# Nanobody mutations against ribosomal protein bL27

The target was large ribosomal subunit protein bL27 from unclassified Candidatus Dependentiae.

Target sequence: MATSKSGGSTSNGRDSIGKRLGCKRFDNQFVNCGEILVRQRGTKVNPGNNVKRGKDDTLFAIKPGFVKYYSGFKGRKFVKILEKLEA

Starting nanobody, numbered sequentially along the chain: QVQLVETGGGLVQAGGSLRLSCVASGGTSSIYLRGWFRQAPGKERDFVAGIYTGSGATYYQDSVKGRFTISRDNAKNTVYLQMNSLKPEDTAVYYCKAYWRTEDWPFKSKTVWGRGTLVTVSS

All structures and binding changes were predicted computationally, and none was confirmed by measurement.

## 1. S29T and R101K

Predicted affinity following S29T (CDR1) and R101K (CDR3) was essentially unchanged. Neither serine nor threonine at position 29 touched the target steadily. R101 had only grazed target F26, so the lysine gave up little. The starting sequence remained the working design.

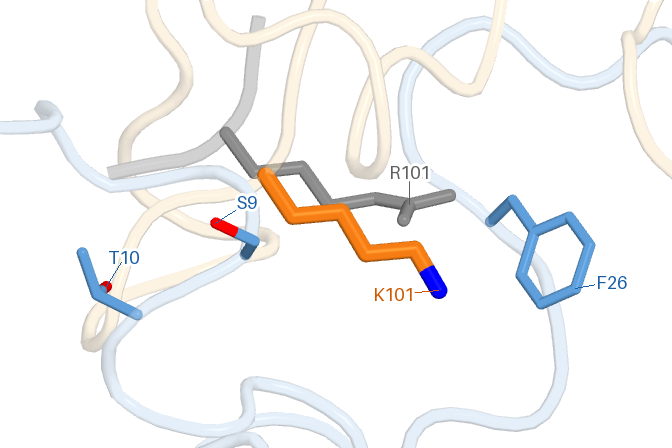
R101K near target S9, T10 and F26, with the old side chain gray, the new one orange and target residues blue. In every panel, a dashed line is a polar contact in that particular model; the text counts only contacts that most of the models share.

## 2. Y52L and D104N

The model suggested that Y52L (CDR2) with D104N (CDR3) hindered target recognition. Y52 had packed against target N28 and Q29 and hydrogen-bonded to the backbone of N28 and F30. Leucine, shorter and lacking a hydroxyl, kept none of this. D104 had only brushed target I17, making the lost tyrosine the likelier cause. Neither mutation was kept.

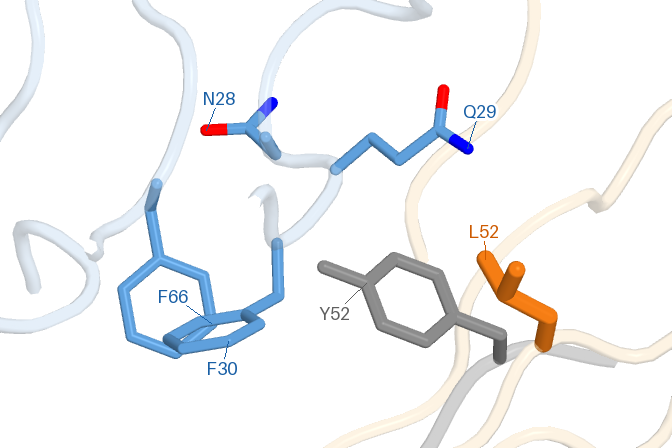
Y52L near target N28, Q29, F30 and F66.

## 3. Y52R and Y59M

Y52R with Y59M, both in CDR2, was a predicted regression from the working design and was discarded. R52 lay against target F26 and hydrogen-bonded to the D27 backbone, but these contacts apparently did not replace the tyrosine's. Y59 had packed against target F30 and F66, whereas methionine reached only F66.

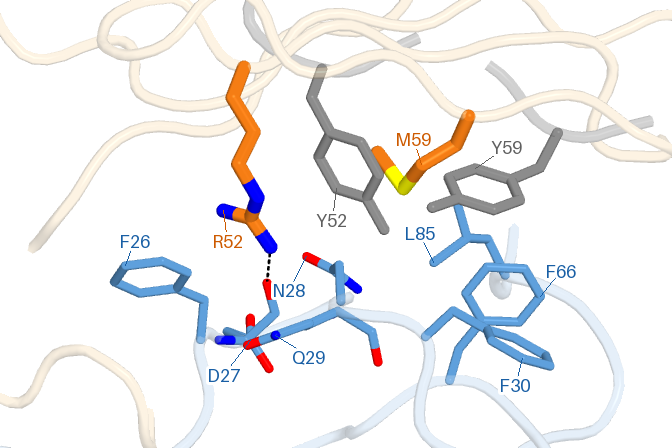
Y52R and Y59M near target F26, D27, N28, Q29, F30 and F66.

## 4. Y32S and S109F

Against the working design, Y32S (CDR1) with S109F (CDR3) was computed to bind far more weakly and was dropped. Y32 had hydrogen-bonded to target N28, and S109 had lightly touched D27. The variant could not be placed reliably, so its contacts were unknown. A bulky ring may have fitted poorly beside the target's polar D27.

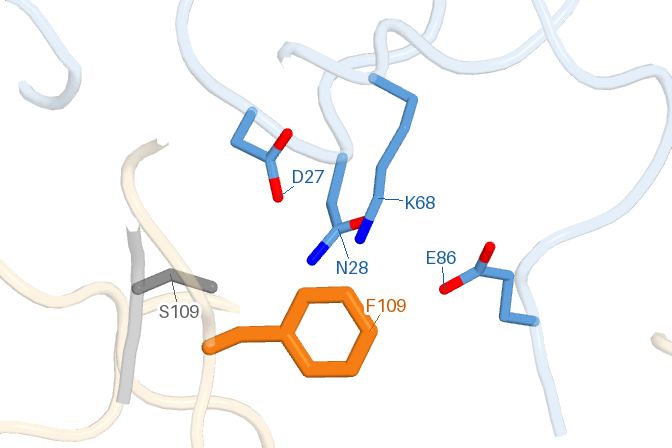
S109F near target D27, N28, K68 and E86.

## 5. Y32D and E103N

When Y32D and E103N (CDR3) were introduced, predicted affinity held, and the working design stayed as it was. D32 lost the hydrogen bond to target N28. N103 gained one to the target's G13 backbone, where glutamate had merely grazed I17. The binder shifted, and its F107 left target L21, V45 and K77. The Y32 bond thus seemed dispensable here, though gains may have offset losses.

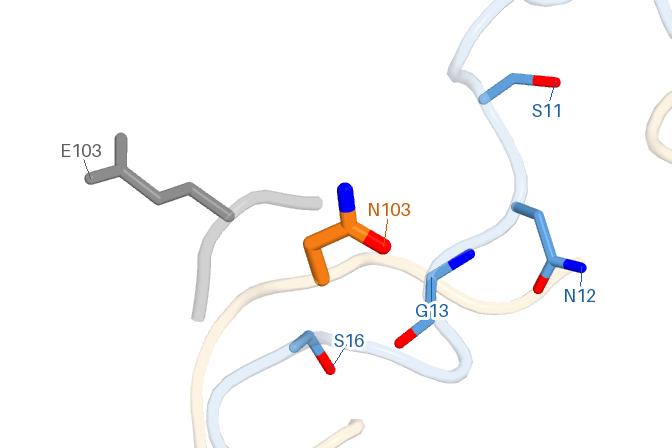
E103N near target S11, N12, G13 and S16.

## 6. Y52V and Y99I

Y52V with Y99I (CDR3) appeared detrimental to predicted binding and was not retained. Isoleucine preserved the packing of Y99 against target N28. Valine, however, only skimmed target F26 and Q29, and the binder moved. The missing backbone hydrogen bonds from position 52 were again a plausible cause.

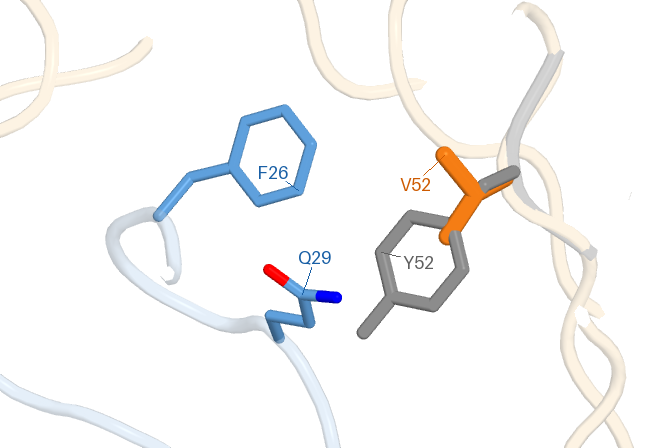
Y52V near target F26 and Q29, with the old binder superposed on the new pose.

## 7. Y52M and K97H

Predicted affinity following Y52M and K97H (CDR3) was lower, and both were set aside. M52 rested on target F26 without the tyrosine's hydrogen bonds. Position 97 traded faint contact with target E86 and A87 for faint contact with L85. As the binder shifted, its W105 gained target L21, V45 and Y69, evidently without making up the loss.

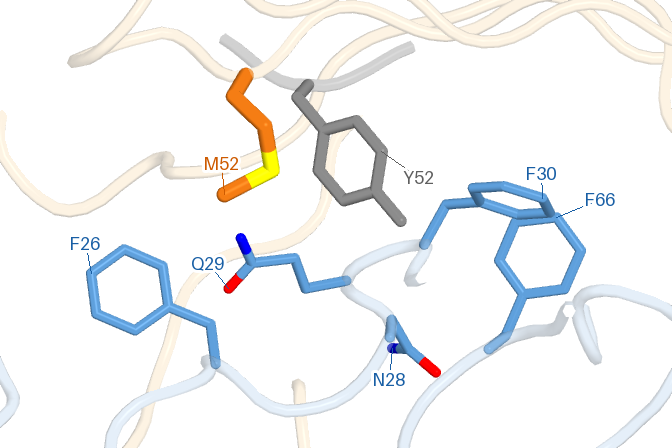
Y52M near target F26, N28, Q29, F30 and F66.

## 8. Y32L and Y52G

The model suggested that Y32L with Y52G severely hindered recognition, and it gave no dependable binding pose. The pair removed both tyrosines that had hydrogen-bonded to target N28, probably leaving that strand poorly anchored. The working design was unchanged.

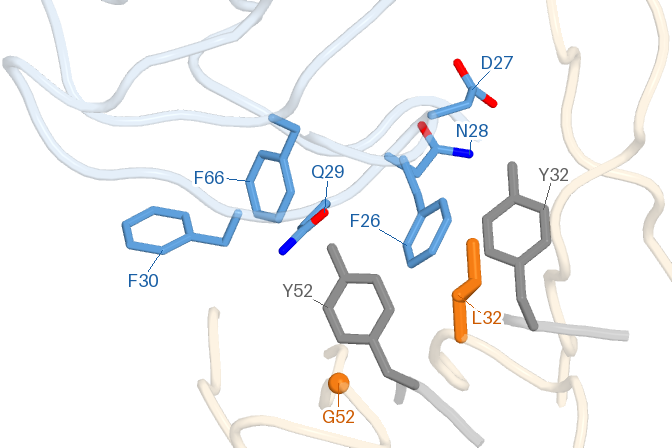
Y32L and Y52G near target F26, D27, N28, Q29, F30 and F66.

## 9. Y32P and Y59E

Y32P with Y59E was a large predicted regression and was rejected. The variant's position on the target was uncertain. Proline could have distorted CDR1 as well as removing the bond to target N28, and a charged glutamate was probably a poor partner for the target's F30 and F66 rings.

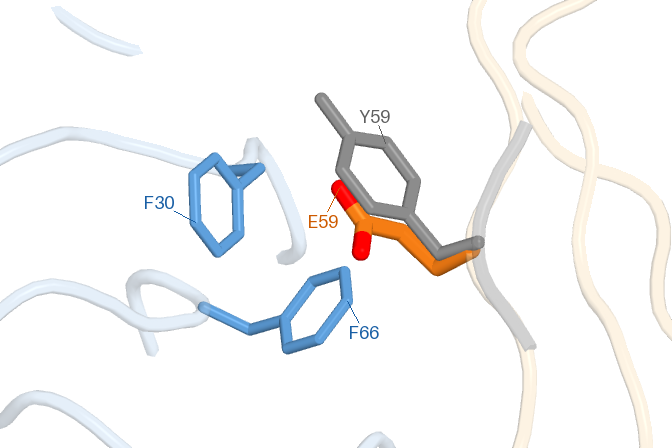
Y59E near target F30 and F66, with the variant superposed on the earlier pose.

## 10. Y99N and F107Q

Compared with the working design, Y99N with F107Q (CDR3) was weaker in prediction and was not kept. Y99 had lain against target N28, while F107 had occupied a largely hydrophobic patch formed by target I17, L21, C23, V45, Y69, Y70 and K77. No reliable pose emerged, but polar glutamine likely suited that patch poorly.

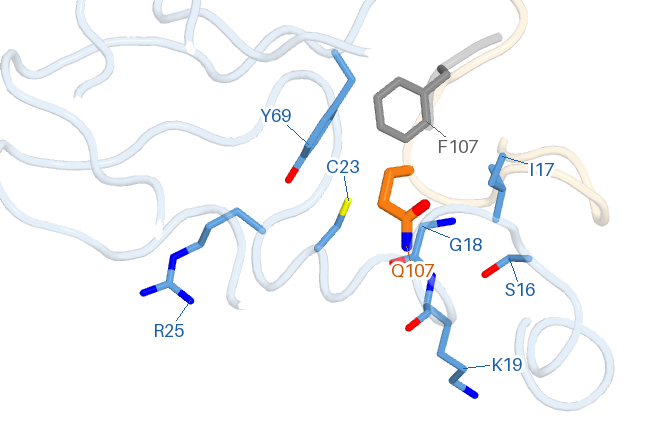
F107Q near target I17, G18, C23 and Y69, with the variant superposed on the earlier pose.

## 11. L33F and Y59S

When L33F (CDR1) and Y59S were introduced, predicted affinity fell sharply, and both were dropped. L33 had packed against target N28 and L85, where phenylalanine may have been too large. Serine offered little surface to target F30 and F66. Without a trustworthy pose, both explanations remained tentative.

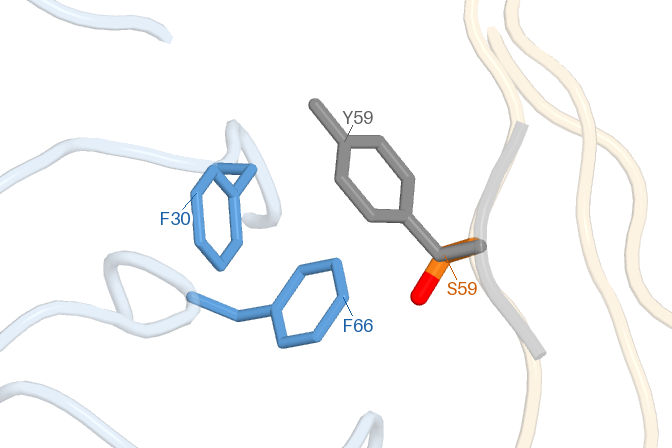
Y59S near target F30 and F66, with the variant superposed on the earlier pose.

## 12. T53L and A57R

T53L with A57R, both in CDR2, appeared highly beneficial to predicted binding, and this became the working design. Neither original residue had touched the target steadily, nor did L53, but the long R57 side chain reached target M1. Binder Y32 gained target F26 and framework R45 gained A87, while a few other contacts lapsed. These modest changes did not fully explain so large a gain.

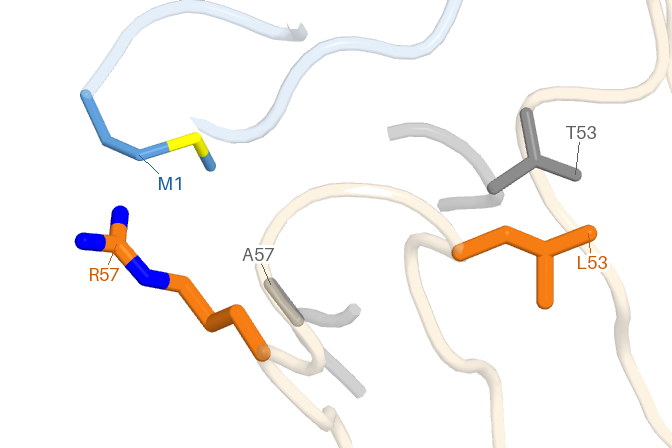
A57R and T53L, with target M1.

## 13. S30G and K97V

Predicted affinity following S30G (CDR1) and K97V was much lower than that of the new working design, which was retained. Position 30 made no steady contact before or after. K97 had by now formed a hydrogen bond to the target's E86 backbone, which a valine side chain could not make. The binder shifted and its R45 left target A87, suggesting a looser hold on the target's C-terminal tail.

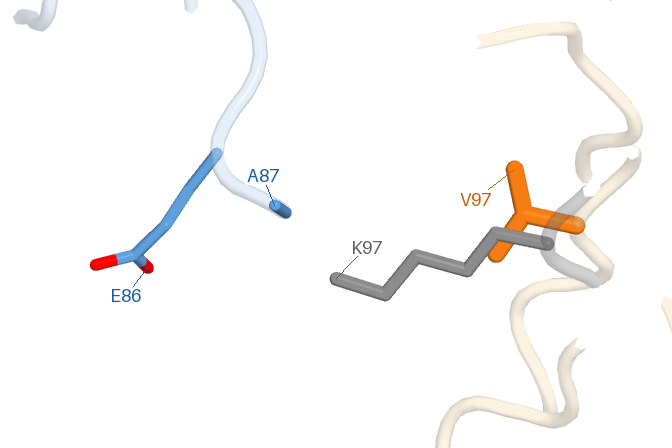
K97V near target E86 and A87.

## 14. Y52M and Y99F

The model suggested that Y52M with Y99F strongly hindered recognition, so neither was adopted. F99 still packed against target N28, but M52 again settled on target F26 without the backbone hydrogen bonds. The binder moved and lost contacts with target L85, E86 and A87. A new salt bridge from binder R57 to target E35 apparently did not compensate.

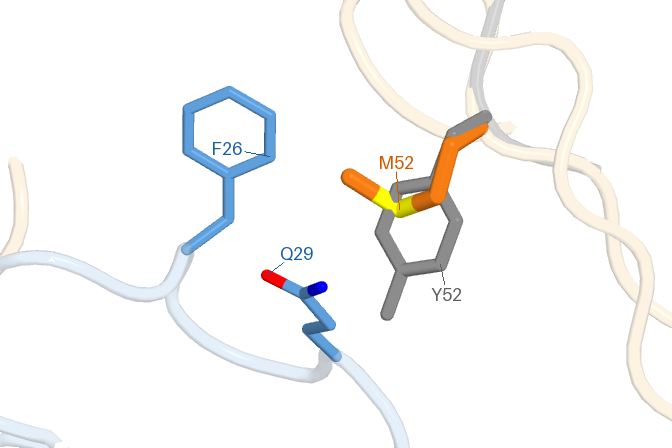
Y52M near target F26 and Q29, with the old binder superposed on the new pose.

## 15. L33V and Y59V

L33V with Y59V was a steep predicted regression and was discarded. The shorter V33 no longer reached target L85, and V59 kept target F30 but lost F66. The hydrogen bonds from binder Y32 to target N28 and from K97 to the target's E86 backbone also disappeared, so the smaller side chains may have unsettled neighboring contacts.

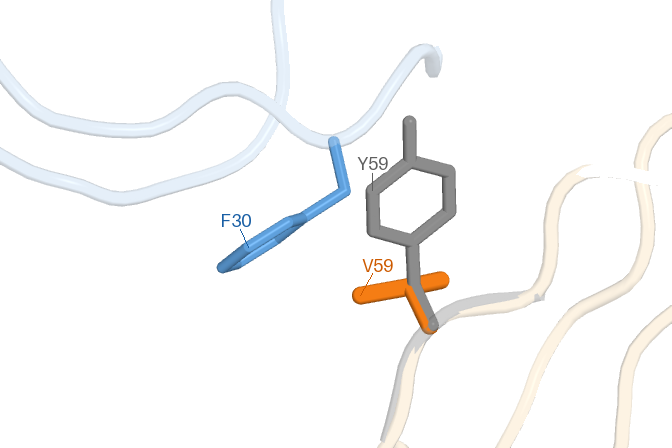
Y59V near target F30, with the old binder superposed on the new pose.

## 16. Y59T and E103V

Against the working design, Y59T with E103V was predicted to bind more strongly, and both were carried forward. T59 kept target F66 and released F30, which binder Y52 and R57 took up as the pose shifted. Binder F47 also gained F66. V103 lightly touched target R14, D15 and I17, where glutamate had made no steady contact. Coverage of F30 by neighbors may have made the smaller threonine acceptable, but neither mutation was tested alone.

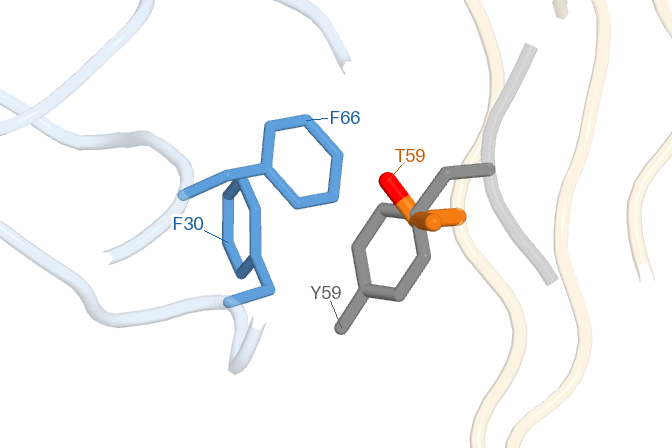
Y59T near target F30 and F66.

## 17. L33Y and S109D

When L33Y and S109D were introduced, predicted affinity dropped steeply, and neither was kept. L33 had only brushed target N28 and L85, but S109 now hydrogen-bonded to target D27 and N28. The variant had no credible pose. Aspartate may have been repelled by the target's D27, and tyrosine may have crowded position 33.

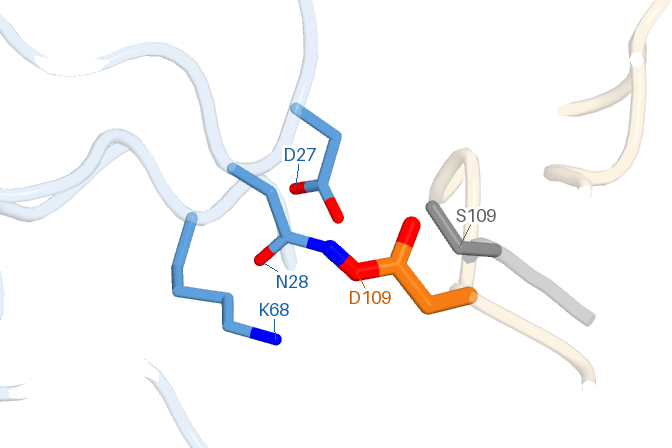
S109D near target D27, N28 and K68.

## Final design and the target's preferences

The best design was design 16, which carried T53L, A57R, Y59T and E103V. It had a confidently modelled interface and was predicted to bind far better than the start.

Final sequence: QVQLVETGGGLVQAGGSLRLSCVASGGTSSIYLRGWFRQAPGKERDFVAGIYLGSGRTTYQDSVKGRFTISRDNAKNTVYLQMNSLKPEDTAVYYCKAYWRTVDWPFKSKTVWGRGTLVTVSS

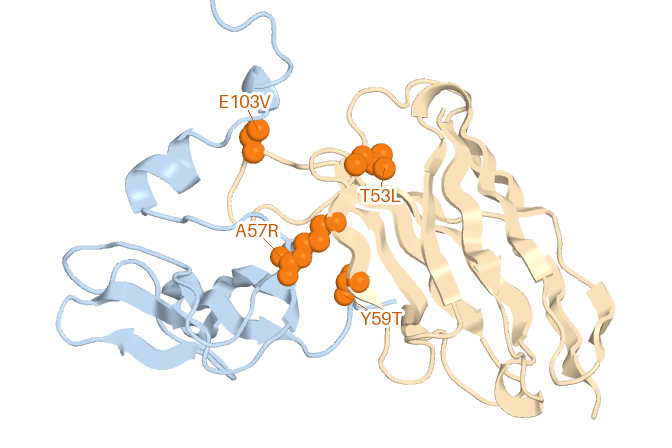
The final complex, with the target pale blue, the binder pale orange and side chains that differ from the start as orange spheres.

The predictions favored hydrogen bonding and aromatic packing along target F26–F30. Binder Y52 supplied both, and every design that replaced it fared worse, though always alongside a second mutation. Y32 and the small, neutral S109 bonded to target D27 and N28. R57 and T59, brought in with L53 and V103 respectively, covered target F30 and F66.

Large nonpolar CDR3 side chains appeared to suit the target's hydrophobic patch. In the final model, binder W105 lay against target L21, V45, Y69, Y70 and K77, with F107 against I17, G18 and Y69. The target's K84–A87 tail was held by binder F37, R45, F47 and W113, a salt bridge from D46 to target K84, and a hydrogen bond from K97 to the target's E86 backbone.

With the caveat that all mutations came in pairs, the predictions favored keeping binder Y52, L33 and K97, and avoiding a polar residue at 107, a bulky or acidic one at 109, and an acidic one at 59.